# Side-chain replacements in a minibinder against a beta-lactamase hydrolase-like protein

The target was a bacterial beta-lactamase hydrolase-like protein. Its site lay mainly on two helices, where small and hydrophobic residues were bordered by polar and charged ones.

Target sequence: MSIQAEQFRIGGDRNFGYLLADEESREACIVDPSYNPSLIAGQAAAEGLKVRYIFCTHGHHDHTNGNEEAERLTGCRPLLYGDICPVTGLAVRDGAIFPLGHEKIRIMHTPGHTADSISIYAGSTVCTGDTLFVGKVGGTDLEEGAREEYRSLHEKLLRLPEETVVMPGHDYGTAPRSTIGNEKKTNPFLLQPDLDAFVELKRNWAVYKKAHGIS

Starting minibinder, 66 residues: SKDVRRQVYDFDRARDNDPAGMFLRVGELSREWRAAARRAGYPRERMKARLIGDDQGRFRITFWIA

The predicted pose of the binder on its target:
């Protein structure tokens, strides 16, 4: 028994959306349907999956702009951090576990990029929205946002098993996916020894990218 | 009976005022195809489906045995 994860290129600024499914029960959830909810909902229908939940990783427009259409196509109201799921009665908050057939979807509150940022951990995959990308991290201010993101990364996401596949909100890296273990070894932001160095890299990121051939 | 090894259906969302109903029909077709494939002895792991859309609201659904 395992979660099957499928990644979709959905438009915008290289936005990714996701379909997470329990193969045995044929139940699924959608993450960030945004620019193309019909593609993801249509694929779920084509696979004979019943969509139980829709989660948005955070409230920015490019991650919520398809929510009305996604609800119309599926009957599921998209959920942001703090929302109450009408089916389960559970709030979308840190540590919440949403059943998906015989599997579990674990909500992680991972603020920093936004206060409402979540990551969605299921099976051997984590949808990280705009908190963690391949080779990059989410944009923040250089004060509380950066501190929060640093904590979210080191105290939560990097504590996941190293084989956990990172499923980001945008195709901003050299590959569409990565693993926690690979990011720990290669992501410049995750290689910084402490918060001060992490913030300094954010401050100098444009210069760093040019110096290292990073687009 | 149709050939269970590959089936293709075309839909035109631009001509359909009921896109949720269209996806319900796609779901019904998928479940029927999977049942037929199971009766034919194919394991679930080989049952594949793909929806491909275009910028004009047309969708193609392909079911196949991998």
């Amino acid at each position: 028994m395992s979660i099957q994860a499928e990644q979709f290129r959905i438009g915008g600024d290289r936005n990714f959306g996701y379909l997470l499914a329990d193969e045995e029960s044929r139940e699924a959830c959608i993450v960030d349907p945004s620019y193309n909810p019909s593609l993801i909902a249509g694929q779920a229908a084509a696979e004979g999956l019943k969509v139980r939940y829709i989660f948005c990783t955070h409230g920015h427009h490019d991650h919520t702009n398809g929510n009305e259409e996604a609800e119309r196509l599926t009957g599921c109201r998209p959920l942001l951090y703090g929302d109450i799921c009408p089916v389960t009665g559970l709030a979308v908050r840190d540590g919440a576990i949403f059943p998906l057939g015989h599997e579990k979807i674990r909500i992680m509150h991972t603020p920093g990029h936004t206060a409402d940022s979540i990551s969605i951990y299921a099976g051997s995959t984590v949808c990280t929205g705009d908190t963690l990308f391949v080779g990059k991290v989410g944009g923040t201010d250089l004060e509380e946002g950066a501190r929060e993101e640093y904590r979210s990364l080191h105290e939560k996401l990097l504590r996941l098993p190293e084989e956990t596949v990172v499923m980001p909100g945008h195709d901003y890296g050299t590959a569409p996916r990565s693993t926690i273990g690979n990011e720990k070894k290669t992501n410049p932001f995750l290689l910084q020894p402490d918060l001060d160095a992490f913030v300094e890299l954010k401050r100098n990121w444009a210069v760093y990218k040019k110096a290292h051939g990073i687009s | 009976s149709k050939d269970v090894r590959r089936q293709v259906y075309d839909f035109d969302r631009a001509r359909d005022n009921d896109p949720a109903g269209m996806f319900l029909r796609v779901g019904e077709l998928s479940r029927e195809w999977r049942a037929a494939a199971r009766r034919a002895g194919y394991p679930r792991e080989r049952m594949k489906a793909r929806l491909i859309g275009d910028d004009q609201g047309r969708f193609r659904i392909t079911f196949w045995i991998a």

All structures and binding changes described here were computed, and none was measured.

At the start, the binder's first helix lay across target Ala41, Ala45, Ala46 and Leu73, while its second strand made backbone hydrogen bonds to target Gln43. Each mutant was compared with the baseline, the best design up to that point. Below, residues belong to the binder unless marked as the target's.

## 1. Ala49Lys

Ala49Lys was strongly disfavored by the calculation. On the second strand, Ala49 had rested against target Ala46 and Glu47 and made a backbone hydrogen bond to target Gln43. The mutant could not be placed reliably on the target, perhaps because a long, charged side chain did not fit so close an approach.

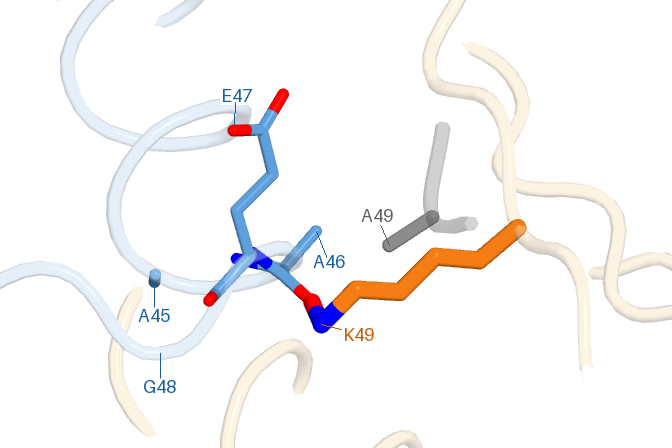
Ala49Lys, with the old side chain in gray, the new one in orange, and target Ala45, Ala46, Glu47 and Gly48 in blue. Only one of the repeated predictions is pictured each time, with dashes for its possible hydrogen bonds; the text goes by what most predictions agree on, which may be fewer bonds.

## 2. Gly27Ala

Gly27Ala left the ranking about the same and was not kept. In the first helix, Gly27 had only grazed target Ala45. The added methyl group made fuller contact, without an evident predicted benefit.

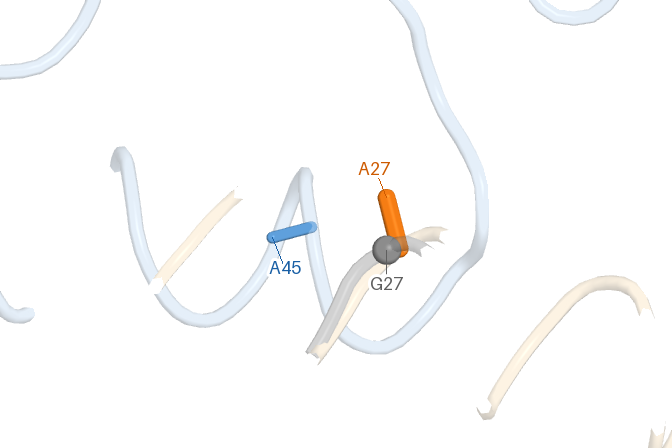
Gly27Ala beside target Ala45.

## 3. Ser30Phe

The Ser30Phe mutant was predicted to bind far worse. From the first helix, Ser30 had hydrogen-bonded to the target backbone at Ala46 and Gly48, where a target helix ended. No dependable complex emerged for the mutant. Losing the hydroxyl and crowding the helix end with a ring were both plausible causes.

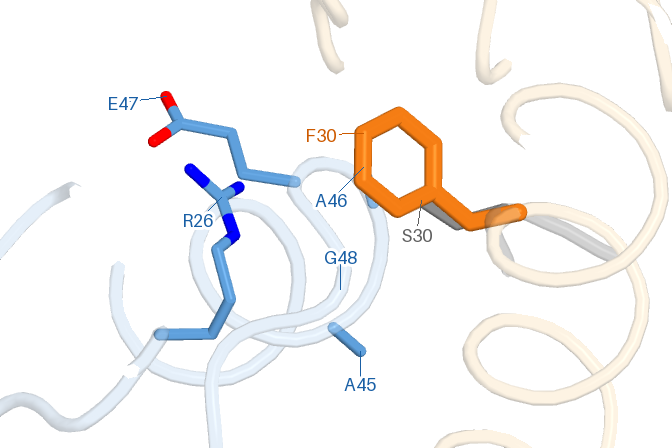
Ser30Phe, laid onto the earlier design's pose, with target Arg26 and Ala45 through Gly48.

## 4. Ala20Leu

Ala20Leu ranked higher and became the baseline. At this first-helix position, both side chains lay against target Leu73, but leucine probably covered more of that hydrophobic surface. Elsewhere, Phe23 lost contact with target Ser38 and Gly42, Ser30 lost its bond to target Gly48, and Arg44 moved against target Arg26.

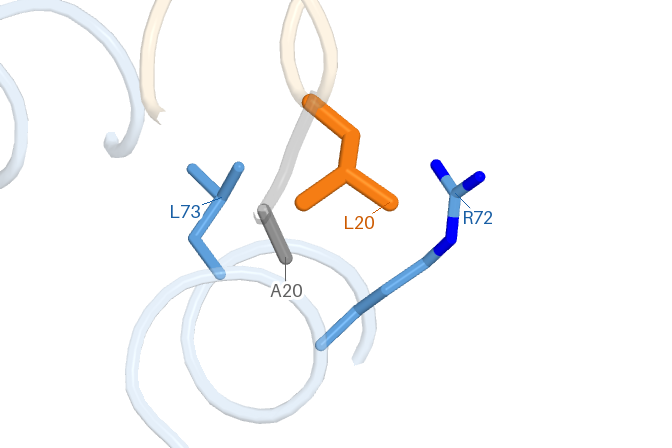
Ala20Leu with target Arg72 and Leu73.

## 5. Phe23Tyr

The calculation favored Phe23Tyr, which was carried forward. Either ring reached from the first helix to target Ala41, Ala45 and Leu73, where the small alanines left room for an aromatic group. These unchanged contacts did not explain the advantage of the hydroxyl.

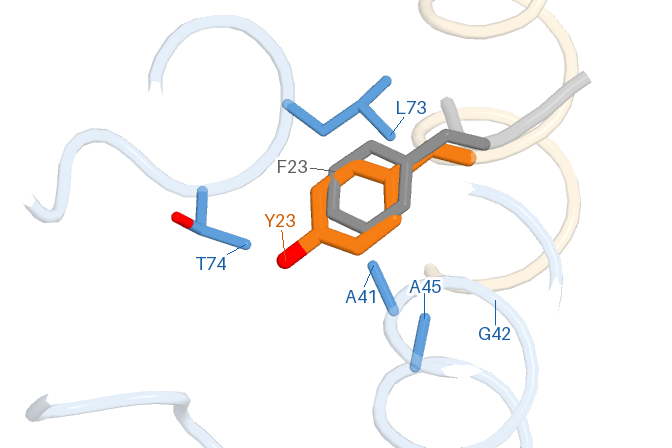
Phe23Tyr among target Ala41, Gly42, Ala45, Leu73 and Thr74.

## 6. Arg13Leu

Arg13Leu was predicted to bind far better and joined the baseline. The loop arginine had made no lasting target contact, and leucine only brushed target Ser38. However, Phe59 on the third strand now met target Leu39, while Arg34 and Arg44 gave up contacts at the edge of the site. The benefit may therefore have been indirect, through better hydrophobic packing nearby.

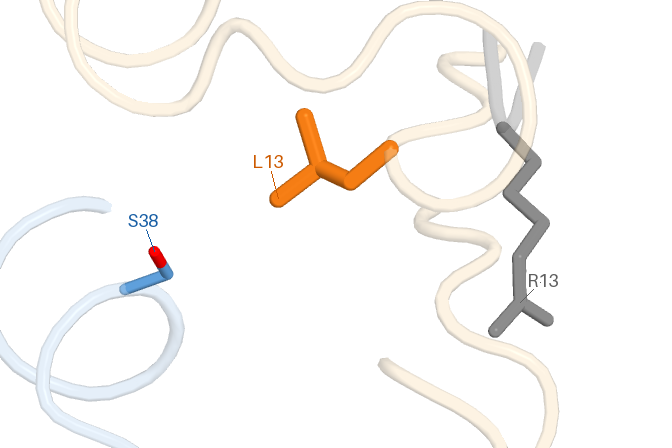
Arg13Leu near target Ser38, with the old binder laid onto the new pose.

## 7. Met22Gln

Met22Gln ranked far lower and was discarded. Met22, in the first helix, had lightly touched target Ser38, whereas glutamine had no persistent partner on the target. Phe59 also lost target Leu39, although Arg34 and Ala49 gained contacts with target Glu47. Methionine may have supported the neighboring hydrophobic packing in a way that a polar amide could not.

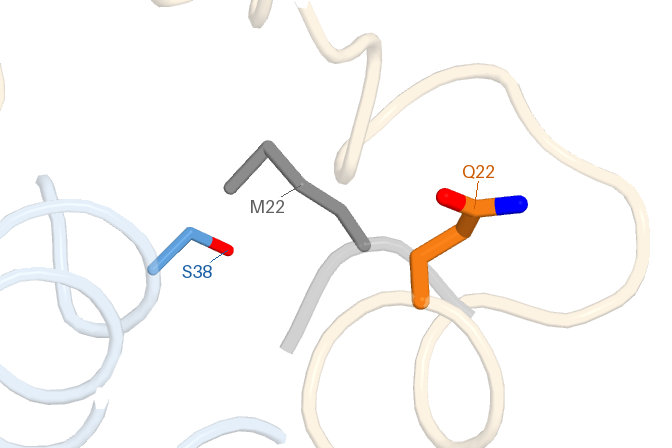
Met22Gln with target Ser38.

## 8. Gly27Ala on the updated baseline

In this background, Gly27Ala was predicted to be harmless but no help, and glycine stayed. Both residues merely skimmed target Ala45, suggesting again that a methyl group was tolerated here but added little.

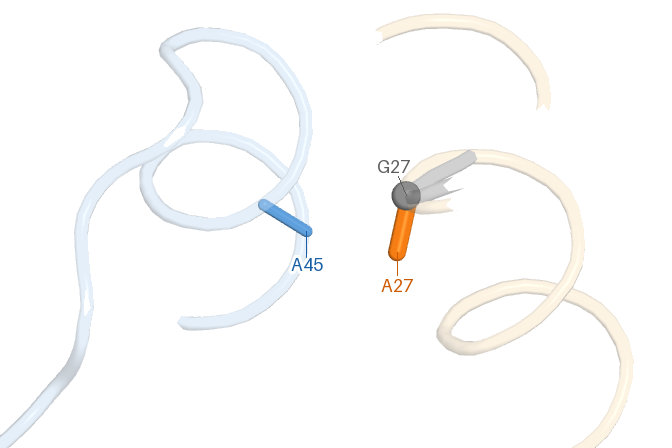
Gly27Ala and target Ala45.

## 9. Arg44Asn

Arg44Asn ranked about level with the baseline and was not adopted. The loop arginine had sat near target Arg26, another positive charge, while asparagine made no stable contact. Any repulsion relieved was apparently small, as is common between flexible charges exposed to water.

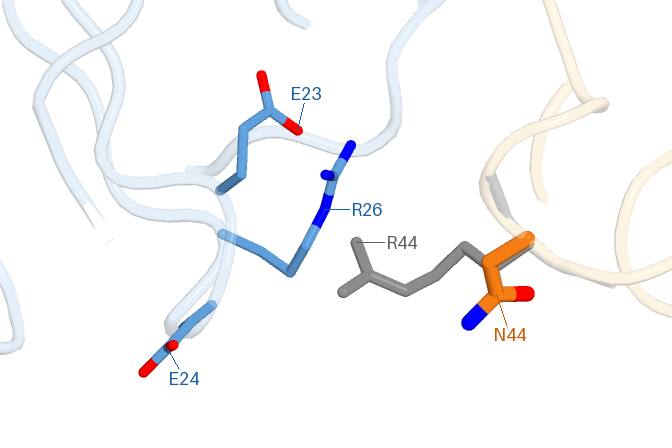
Arg44Asn with target Glu23, Glu24 and Arg26.

## 10. Ile52Glu and Gly53Ser

Together, Ile52Glu and Gly53Ser were predicted to be helpful, and both entered the baseline. On the second strand, position 52 stayed in marginal contact with target Leu39. Position 53 exchanged a similarly faint contact for a hydrogen bond to target Asn36, whose amide suited a small hydroxyl side chain. That bond was a plausible explanation, but this mutant did not separate the two replacements.

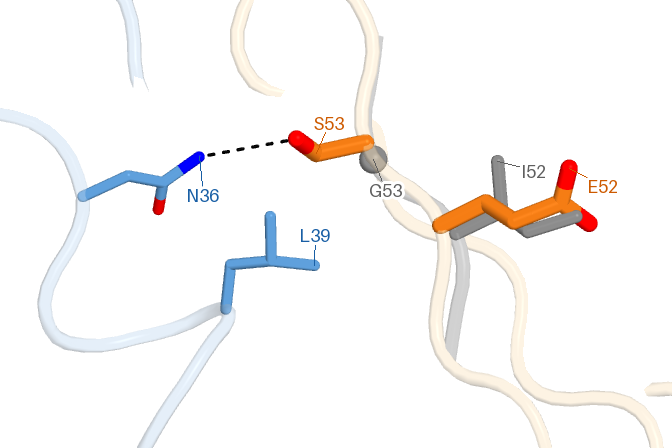
Gly53Ser and Ile52Glu with target Asn36 and Leu39.

## 11. Met22Gln and Leu51Tyr

The mutant combining Met22Gln and Leu51Tyr was heavily disfavored by the calculation. On the second strand, Tyr51 kept leucine's contacts with target Leu39 and Gly42 and its backbone bond to target Gln43, and also leaned on that glutamine. Position 22 again lost target Ser38. Farther away, Pro19 parted from target Glu69, Leu20 from target Leu73, and Ser53 from target Asn36. The larger ring may have shifted the binder, but Met22Gln had already ranked far lower alone, so tyrosine's share was unclear.

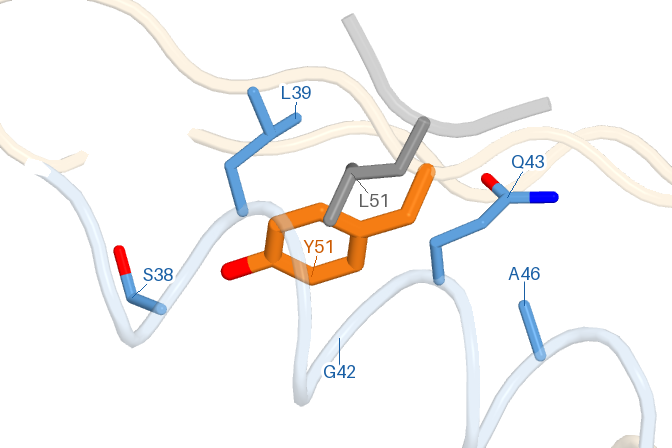
Leu51Tyr among target Ser38, Leu39, Gly42, Gln43 and Ala46.

## 12. Glu52Leu and Phe59Asn

With Glu52Leu and Phe59Asn, the design was predicted to bind much worse. Phe59 had covered target Ser38 and Leu39, and Glu52 had grazed the latter. Neither new residue held a target contact, and Ser53 lost its bond to target Asn36. Removal of the ring seemed the likelier cause, though it was not isolated.

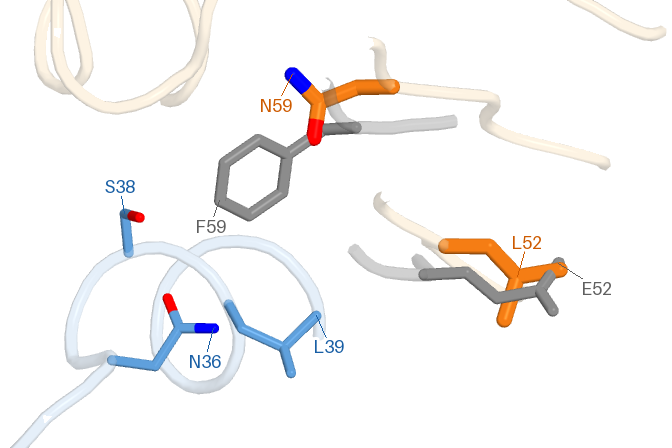
Phe59Asn and Glu52Leu with target Asn36, Ser38 and Leu39.

## 13. Glu52Ile and Ala66Arg

Glu52Ile with Ala66Arg made no clear difference to the ranking, so the baseline stood. Either residue at 52 only just reached target Leu39, and the terminal position 66 stayed out of the interface. Restoring isoleucine at no evident cost suggested that Ser53 lay behind the gain in mutant 10, provided Ala66Arg masked nothing.

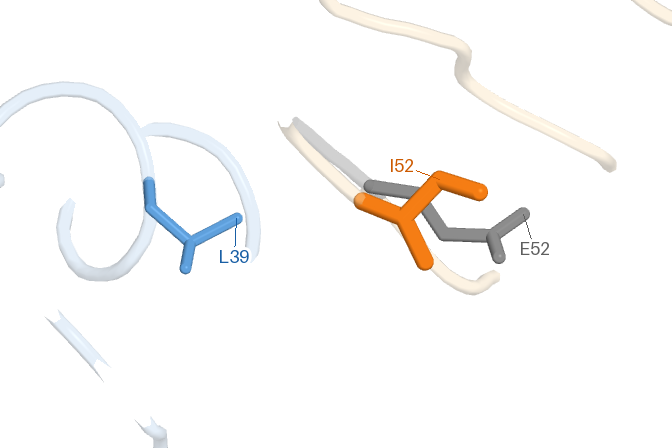
Glu52Ile beside target Leu39.

## 14. Leu13His

Leu13His was predicted to be harmful, and leucine was retained. Histidine lost the light contact with target Ser38, and Arg34 came near the like charge of target Arg26. With both histidine and arginine ranking below leucine, this loop position appeared to prefer a nonpolar side chain.

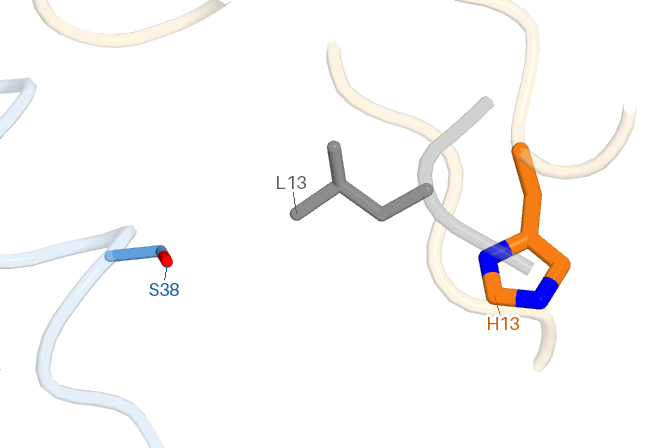
Leu13His near target Ser38.

## 15. Arg31Asp

The calculation was indifferent to Arg31Asp, which was not kept. Neither residue at this first-helix position engaged the target, which probably explained why even a charge reversal was tolerated.

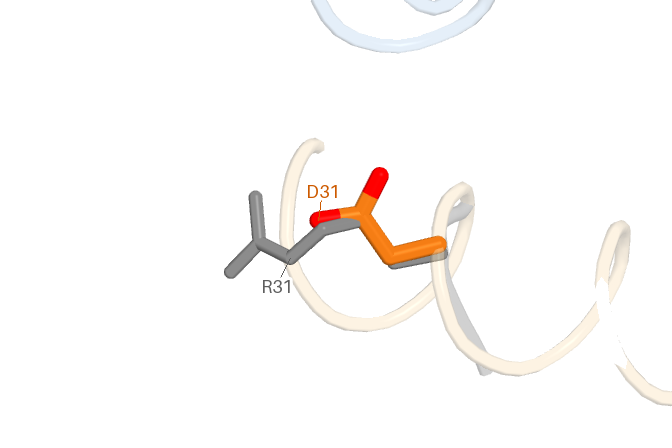
Arg31Asp, with no target residue close enough to be drawn.

## 16. Phe59Leu

Phe59Leu ranked far below the baseline. The ring had lain over target Ser38 and Leu39, whereas leucine scarcely reached the latter. Ser53 lost its bond to target Asn36, although Ser30 gained one to the backbone of target Ala45. This single replacement suggested that hydrophobicity was not enough at 59, and that the ring's reach or flat shape mattered.

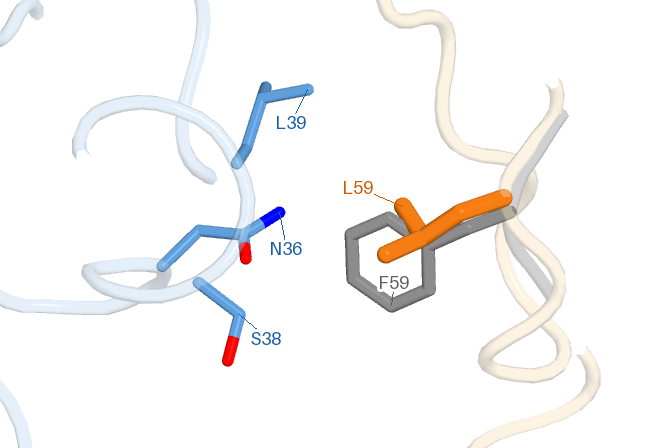
Phe59Leu with target Asn36, Ser38 and Leu39.

## 17. Arg50Thr and Ser53Thr

The pair Arg50Thr and Ser53Thr was predicted to be very harmful. On the second strand, Arg50's salt bridge to target Glu6 gave way to a glancing contact with target Gln43. Thr53 rested on target Leu39 instead of bonding to target Asn36, perhaps redirected by its extra methyl group. Either loss, or both, could have caused the drop.

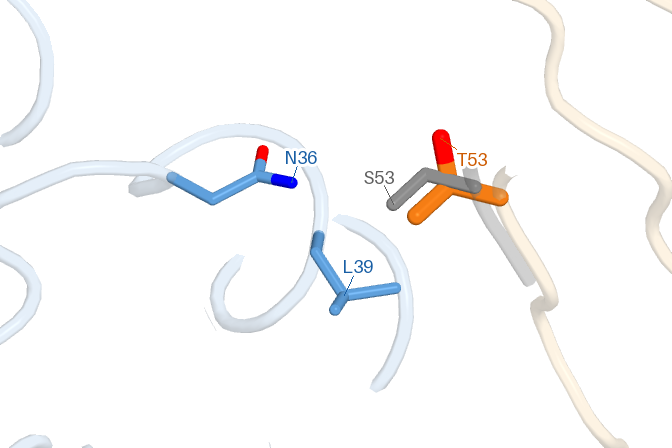
Ser53Thr with target Asn36 and Leu39.

## The highest-ranked design

Mutant 10 was the best overall and was predicted to bind far better than the start, with a confidently modelled interface. It carried Arg13Leu, Ala20Leu, Phe23Tyr, Ile52Glu and Gly53Ser.

Final sequence: SKDVRRQVYDFDLARDNDPLGMYLRVGELSREWRAAARRAGYPRERMKARLESDDQGRFRITFWIA

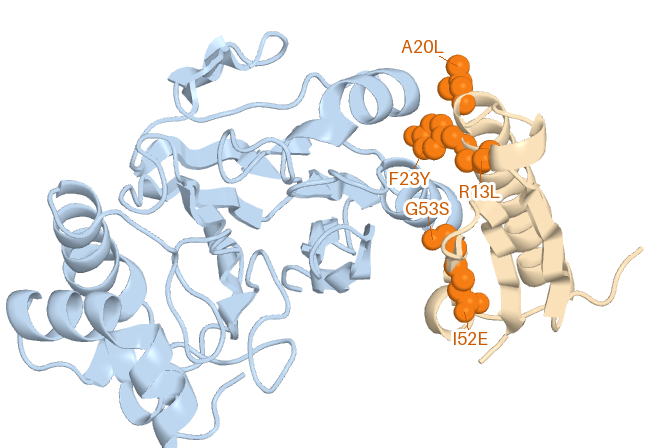
The whole final complex, with the target in pale blue, the binder in pale orange, and side chains that differ from the start as orange spheres.

## What the predictions favored

The predictions favored hydrophobic cover on both target helices: Leu20 on target Leu73, Tyr23 over target Ala41, Ala45 and Leu73, and Leu51 and the Phe59 ring on target Leu39. Nonpolar Leu13 and Met22 were also preferred, despite little direct contact.

Near target Ala46, which Val26, Ile61 and Phe63 also contacted, the small residues Ser30 and Ala49 were favored. The preferred polar contacts included backbone bonds from positions 49 and 51 to target Gln43. Arg50 facing target Glu6 and Ser53 facing target Asn36 also appeared useful, though they were tested only in paired replacements.

The calculations argued against bulky residues at 30 and 49, polar ones at 13 and 22, and smaller ones at 59. The replacements tried at 27, 31, 44 and 66 offered little either way.